# Editing a nanobody against a bacterial toxin

The starting design is a nanobody with no reliably predicted position on its target, a bacterial toxin.

Starting nanobody: QVQLQESGGGLVQAGGSLRLSCTYSGQKLKTYENGWFRQAPGKERETVATIYHSGKILQYADAVKGRFTISRDNAKDTVYLEMNSLKPEDTAVYYCASTSVVDWIFGEDNWGQGTQVTVSS

Target toxin: MSDYRLIISPAARNDLKDIYQFGLRNWGASQSLRYLENLKERFWALTEQPLIGIERFELLPGMRSLPVESHIVFYQVRSKQIEIIRVLHGRQDPNRHIIK

Backbone model:
Amino acid sequence: MSDYRLIISPAARNDLKDIYQFGLRNWGASQSLRYLENLKERFWALTEQPLIGIERFELLPGMRSLPVESHIVFYQVRSKQIEIIRVLHGRQDPNRHIIK
Amino acid sequence: QVQLQESGGGLVQAGGSLRLSCTYSGQKLKTYENGWFRQAPGKERETVATIYHSGKILQYADAVKGRFTISRDNAKDTVYLEMNSLKPEDTAVYYCASTSVVDWIFGEDNWGQGTQVTVSS
Repeated sequence: MSDYRLIISPAARNDLKDIYQFGLRNWGASQSLRYLENLKERFWALTEQPLIGIERFELLPGMRSLPVESHIVFYQVRSKQIEIIRVLHGRQDPNRHIIK
Repeated sequence: QVQLQESGGGLVQAGGSLRLSCTYSGQKLKTYENGWFRQAPGKERETVATIYHSGKILQYADAVKGRFTISRDNAKDTVYLEMNSLKPEDTAVYYCASTSVVDWIFGEDNWGQGTQVTVSS
């Protein structure tokens, strides 16, 4: 078991709510739930392998990204903590959505 | 609405063992994440162990690693906490909690009423 704690930022939580609501409108509840469960499972996997994502230090110090399905998970690795900063669709510009 | 009921608490001497059970009703357990939490008098509630709906163990608190084991039995709609090598500092009210993925996103957890565990020196 990893000693890393998992933190979901308020912005990332809102991103997840938006993804769920979008999925409800376009794919139905069952597929939306499976998609969110997959995202959540990947967040927990990051606590096991914090450095698996691509370094994105140009966005913020310690920032990494990991593609998951149609989205990219942006997270920071700190001492014993993984913080999910944003979950952006692959077509979104991270420079416009990540607060420096 | 899902209901959670803890059982198996009690008084035990240091070095002893207890098995806590959290029985689920209202909906089936298999799609829920579960956790055991504890609160000692005058302290904040802390995570003891969490388990994913697949059976994958997500975390243990450092203080209980190697001594406690979380498990689930979906056929009985029950989550267990096996507690071995108990210490007086393990004395607390133990709560189980469950979350679906939707509950997780909206910050809505389901909690039991708690069961007292007291470890005498």

All structures, and all verdicts on whether an edit helps binding, are computed rather than measured. Numbering runs sequentially along each chain, and edits always refer to the binder. Each step builds on the current lead, the best design so far.

## Step 1: E33Y and Y52I

Binder Glu33 (CDR1) and Tyr52 (CDR2) have no assignable partners yet. In this variant, the predicted bond with the target is weaker, so the starting design stays. Neither model settles into place, leaving the loss unexplained.

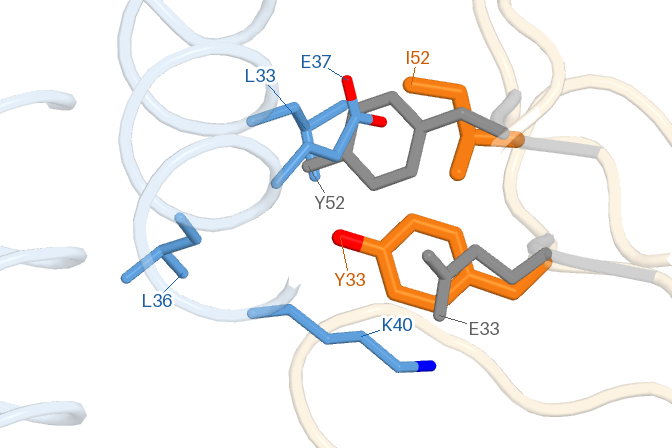
E33Y and Y52I near target Leu33, Leu36, Glu37 and Lys40, with the old binder laid onto the new pose (old side chains gray, new orange, target blue). These views use one predicted model apiece and draw its polar contacts as dashes; a bond that most other predictions lack is treated as absent in the text.

## Step 2: Y52V and S54R

Both CDR2 positions start without defined contacts. With these edits, affinity is expected to increase, making this the current lead. Val52 rests against target Trp44, while Arg54 packs against target Glu41 and forms a salt bridge with it. Either could be helping to anchor the loop.

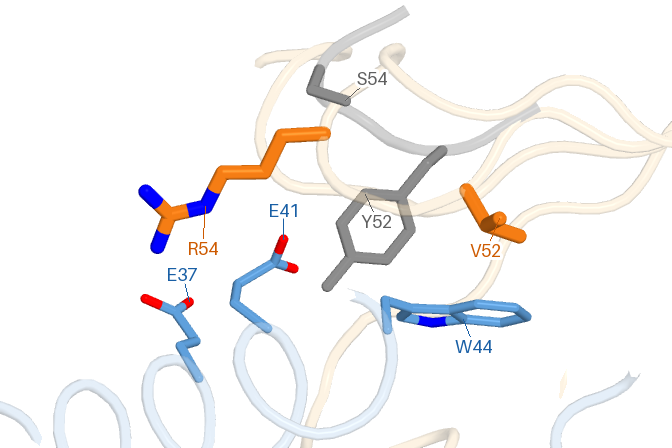
Y52V and S54R beside target Glu37, Glu41 and Trp44, with the old binder laid onto the new pose.

## Step 3: E33Y, H53F and I105W

Binder Glu33 pairs with target Lys40 and hydrogen-bonds to Trp44. Binder His53 hydrogen-bonds to target Glu41, and Ile105 (CDR3) touches target Leu16, Lys17 and Leu36. The variant is predicted to bind far less strongly. It has no dependable placement, plausibly because it adds bulk while removing polar links.

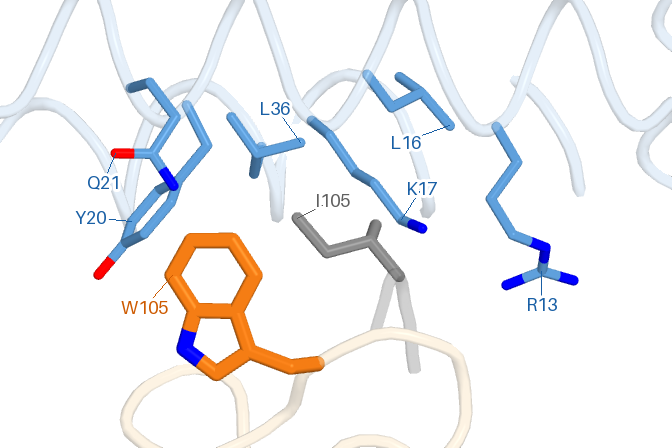
I105W laid onto the earlier pose, near target Leu16, Lys17 and Leu36.

## Step 4: E33R and H53V

These edits again replace the binder's partners for target Lys40 and Glu41. Predicted binding drops. New contacts are uncertain, but arginine would put a positive charge near that lysine, and valine cannot reproduce histidine's hydrogen bond.

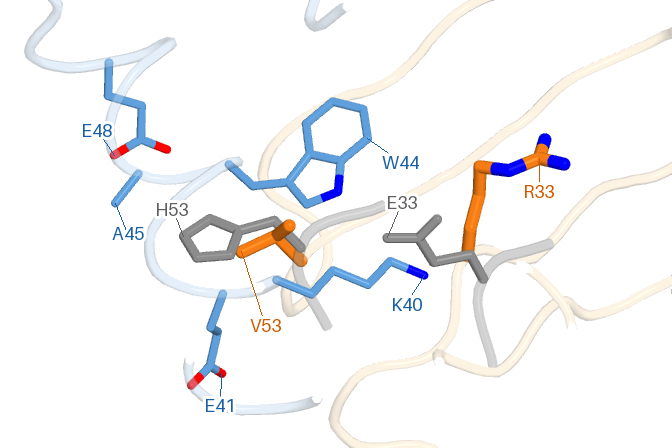
E33R and H53V with target Lys40, Glu41 and Trp44.

## Step 5: V102L and I105L

In CDR3, Val102 touches target Tyr20 and Leu33, and Ile105 touches target Leu16, Lys17 and Leu36. In this variant, the modelled bond is far stronger, and both edits carry forward. The leucines keep the same partners, and binder Lys65 gains a salt bridge to target Asp3. Leucine branches farther from the backbone than either old residue, which may fit this largely nonpolar patch better.

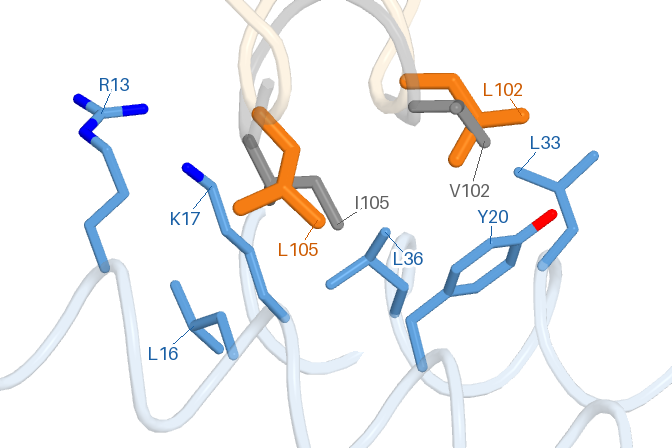
V102L and I105L among target Leu16, Lys17, Tyr20, Leu33 and Leu36.

## Step 6: V52S and H53F

Binder Val52 and His53 both touch target Trp44, and the histidine hydrogen-bonds to target Glu41. With these edits, affinity is expected to decrease sharply. Both new residues reach the tryptophan, but that hydrogen bond is gone and the binder shifts. Its Ile57 leaves target Trp44 and Glu48, and its Gln59 releases the backbone of target Tyr4. These losses likely outweigh the new packing by binder Phe53 and Leu58.

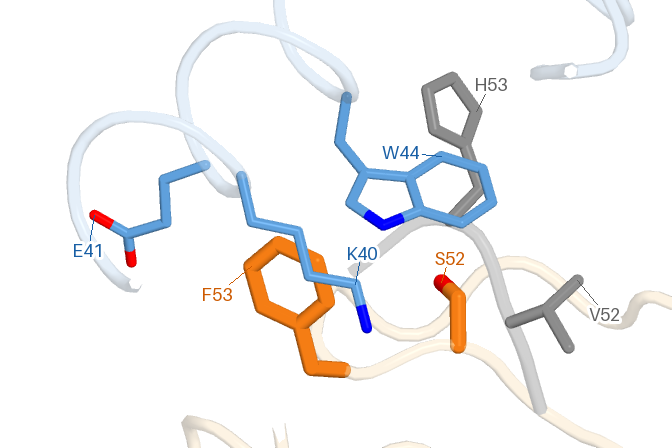
V52S and H53F near target Lys40, Glu41 and Trp44, with the old binder laid onto the new pose.

## Step 7: V52R, G55S and F106Y

Binder Val52 touches target Trp44, Gly55 (CDR2) has no lasting partner, and Phe106 (CDR3) lies against target Lys17 and Tyr20. The variant is predicted to bind less strongly. Arg52 gains a salt bridge to target Glu48, Ser55 stays unengaged, and Tyr106 keeps only the lysine. Binder Glu33, His53 and Ile57 all lose contacts with target Trp44, suggesting that arginine crowds this area.

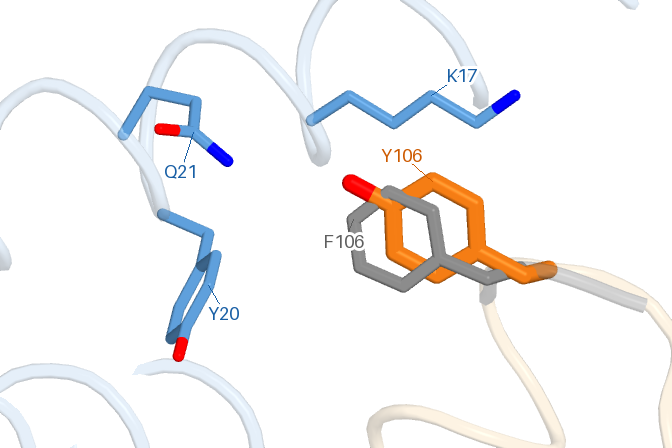
F106Y with target Lys17, Tyr20 and Gln21.

## Step 8: V52T and F106L

Binder Val52 again starts on target Trp44, and binder Phe106 on target Lys17 and Tyr20. Given these edits, computed binding drops steeply. Thr52 keeps its partner, but Leu106 holds none, and the binder shifts, detaching its Ile57. Leucine may lack the ring's reach.

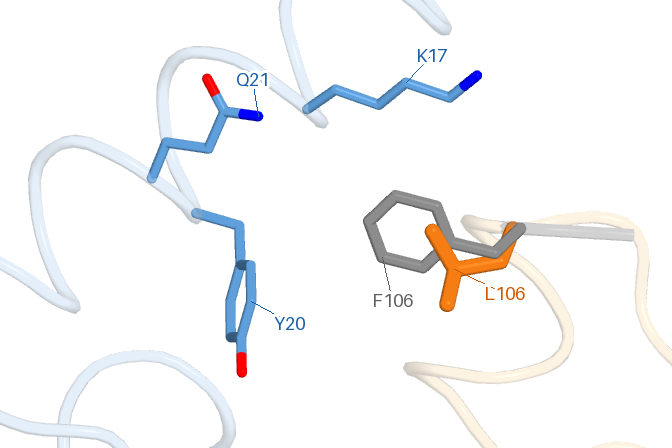
F106L beside target Lys17, Tyr20 and Gln21.

## Step 9: L102P and F106Y

Binder Leu102 and Phe106 share target Tyr20, and also touch target Leu33 and Lys17, respectively. In this variant, the predicted bond is far weaker. No reliable arrangement emerges. Proline may distort CDR3, though its effect is not isolated.

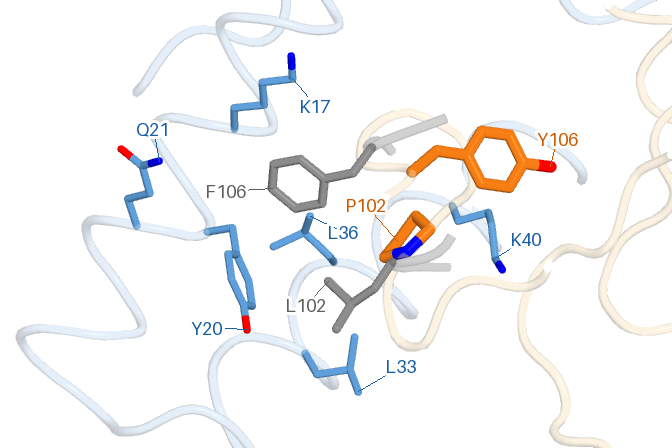
L102P and F106Y near target Lys17, Tyr20, Gln21 and Leu33.

## Step 10: V52I and F106L

The outgoing valine touches target Trp44, and the phenylalanine target Lys17 and Tyr20. With these edits, affinity is expected to fall a long way. Ile52 keeps its contact and binder Arg54 regains a salt bridge to target Glu41, but Leu106 is unengaged and binder Glu33 loses its hydrogen bond. Two large losses sharing F106L suggest that the ring matters.

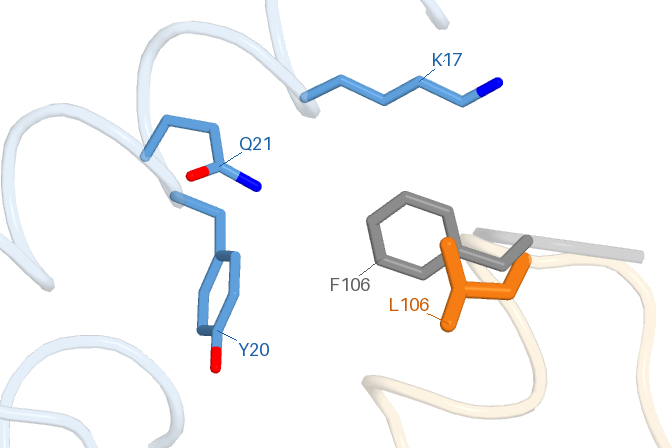
F106L with target Lys17, Tyr20 and Gln21.

## Step 11: T31P and F106I

Binder Thr31 (CDR1) only grazes target Glu37, while binder Phe106 covers target Lys17 and Tyr20. The variant is predicted to bind much less strongly. It cannot be placed with confidence; the missing ring, proline's backbone constraint or both could be responsible.

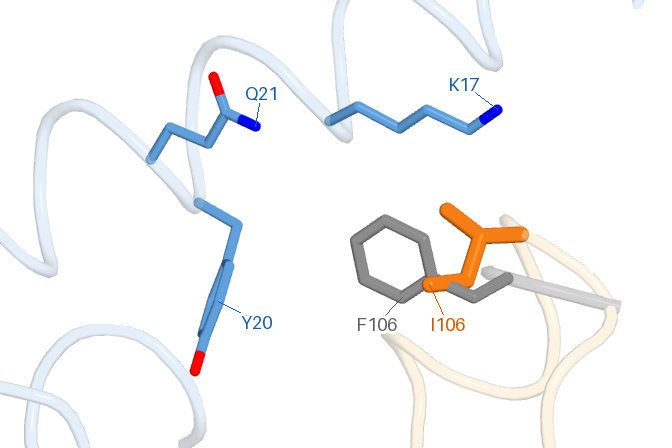
F106I near target Lys17, Tyr20 and Gln21.

## Step 12: V101Y and L105F

In CDR3, Val101 nestles among target Leu33, Leu36, Glu37 and Lys40, and Leu105 meets target Leu16, Lys17 and Leu36. Given these edits, modelled binding drops sharply. The new contacts are unresolved, but aromatic rings may be too large for these sites.

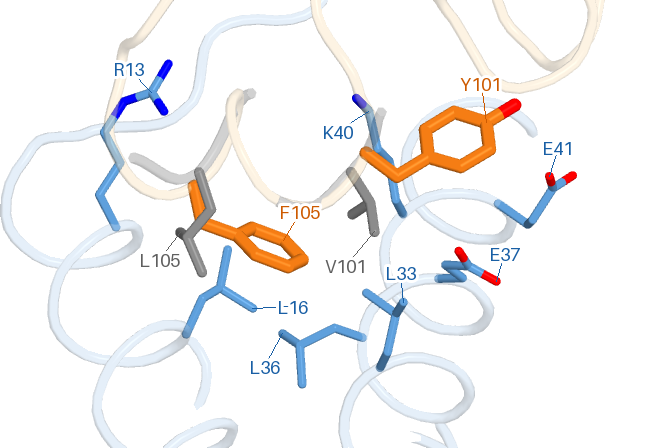
V101Y and L105F among target Leu16, Leu33, Leu36, Glu37 and Lys40.

## Step 13: K28T and R54S

Binder Lys28 (CDR1) has no persistent contact, whereas binder Arg54 leans on target Glu41. In this variant, the computed bond is far weaker. Its placement is uncertain. Losing arginine beside an acidic patch seems the likelier cause, although both edits remove positive charge.

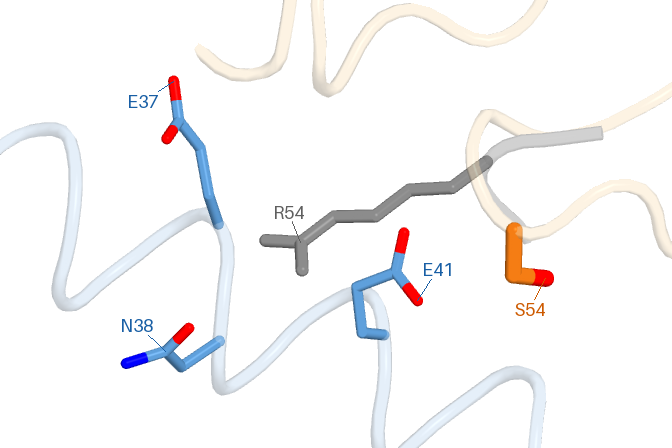
R54S with target Glu37, Asn38 and Glu41.

## Step 14: E33Y, V52W and I57R

Binder Glu33, Val52 and Ile57 (CDR2) all contact target Trp44. The glutamate also pairs with target Lys40, and the isoleucine touches target Glu48. With these edits, affinity is expected to decrease greatly. No convincing complex forms in the model, perhaps because three larger side chains crowd the tryptophan.

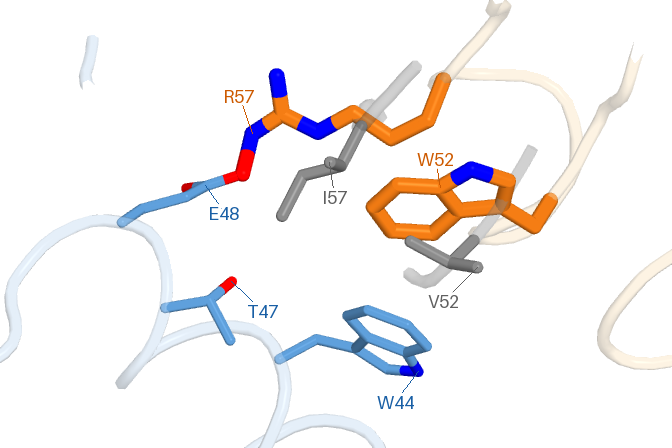
V52W and I57R near target Trp44, Thr47 and Glu48.

## Step 15: Q59L and F106V

Binder Gln59 (CDR2) touches target Trp44 and hydrogen-bonds to the backbone of target Tyr4; binder Phe106 meets target Lys17 and Tyr20. The variant is predicted to bind far less strongly. Its contacts cannot be assigned, but leucine's side chain cannot make that hydrogen bond, and valine offers much less surface than a ring.

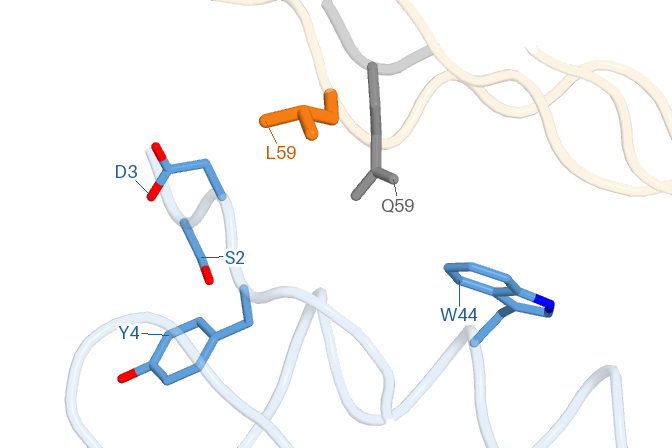
Q59L with target Ser2, Asp3, Tyr4 and Trp44.

## Step 16: E33D, L58T and F106Y

Binder Glu33 pairs with target Lys40 and hydrogen-bonds to Trp44, close to the like-charged target Glu41. Binder Leu58 (CDR2) has no stable partner, and binder Phe106 touches target Lys17 and Tyr20. Given these edits, predicted binding rises, and all three are kept.

Asp33 retains the salt bridge and the nearby like charge but loses the hydrogen bond, while Thr58 stays unengaged. Tyr106 keeps target Lys17 and trades Tyr20 packing for a hydrogen bond to target Gln21. That bond may help, but F106Y also appears in two losing variants, so no single edit earns the credit.

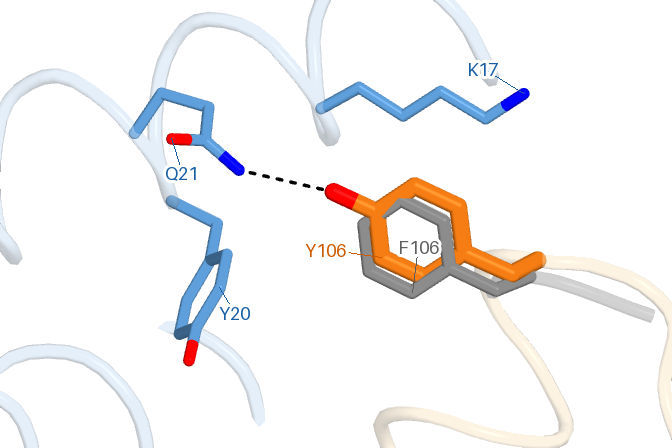
F106Y beside target Lys17, Tyr20 and Gln21.

## The resulting design

The best design overall comes from step 16: QVQLQESGGGLVQAGGSLRLSCTYSGQKLKTYDNGWFRQAPGKERETVATIVHRGKITQYADAVKGRFTISRDNAKDTVYLEMNSLKPEDTAVYYCASTSVLDWLYGEDNWGQGTQVTVSS

It carries E33D, Y52V, S54R, L58T, V102L, I105L and F106Y. Its predicted binding is far better than the start's, and the modelled interface is moderately confident.

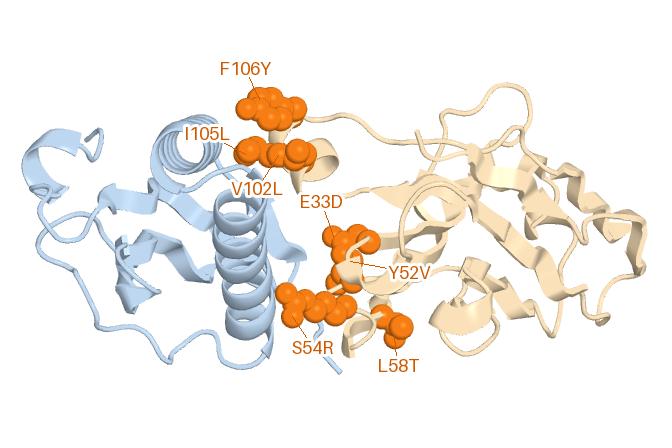
The final complex, with the target pale blue, the binder pale orange and side chains changed from the start as orange spheres.

## What this target wants

In CDR3, the predictions favor aliphatic side chains against the target's helices: binder Val101, Leu102 and Leu105. Binder Trp104, never edited, packs against target Ile8, Leu16, Lys40 and Phe43, and the backbone at 104 and 105 hydrogen-bonds to target Arg13. Binder position 106 appears to need an aromatic ring.

Around target Trp44, the favored binder residues are Val52, His53, Ile57 and Gln59, combining close packing with hydrogen bonds to target Glu41 and the Tyr4 backbone. The predictions also favor complementary charges: an acid at binder 33 for target Lys40, and arginine at binder 54 for target Glu37 and Glu41.

They disfavor variants with aromatics at binder 33, 53, 101 or 105, aliphatics at 106, proline at 31 or 102, or a replacement for Val52. Every step combines edits, so these preferences are inferred from patterns across variants.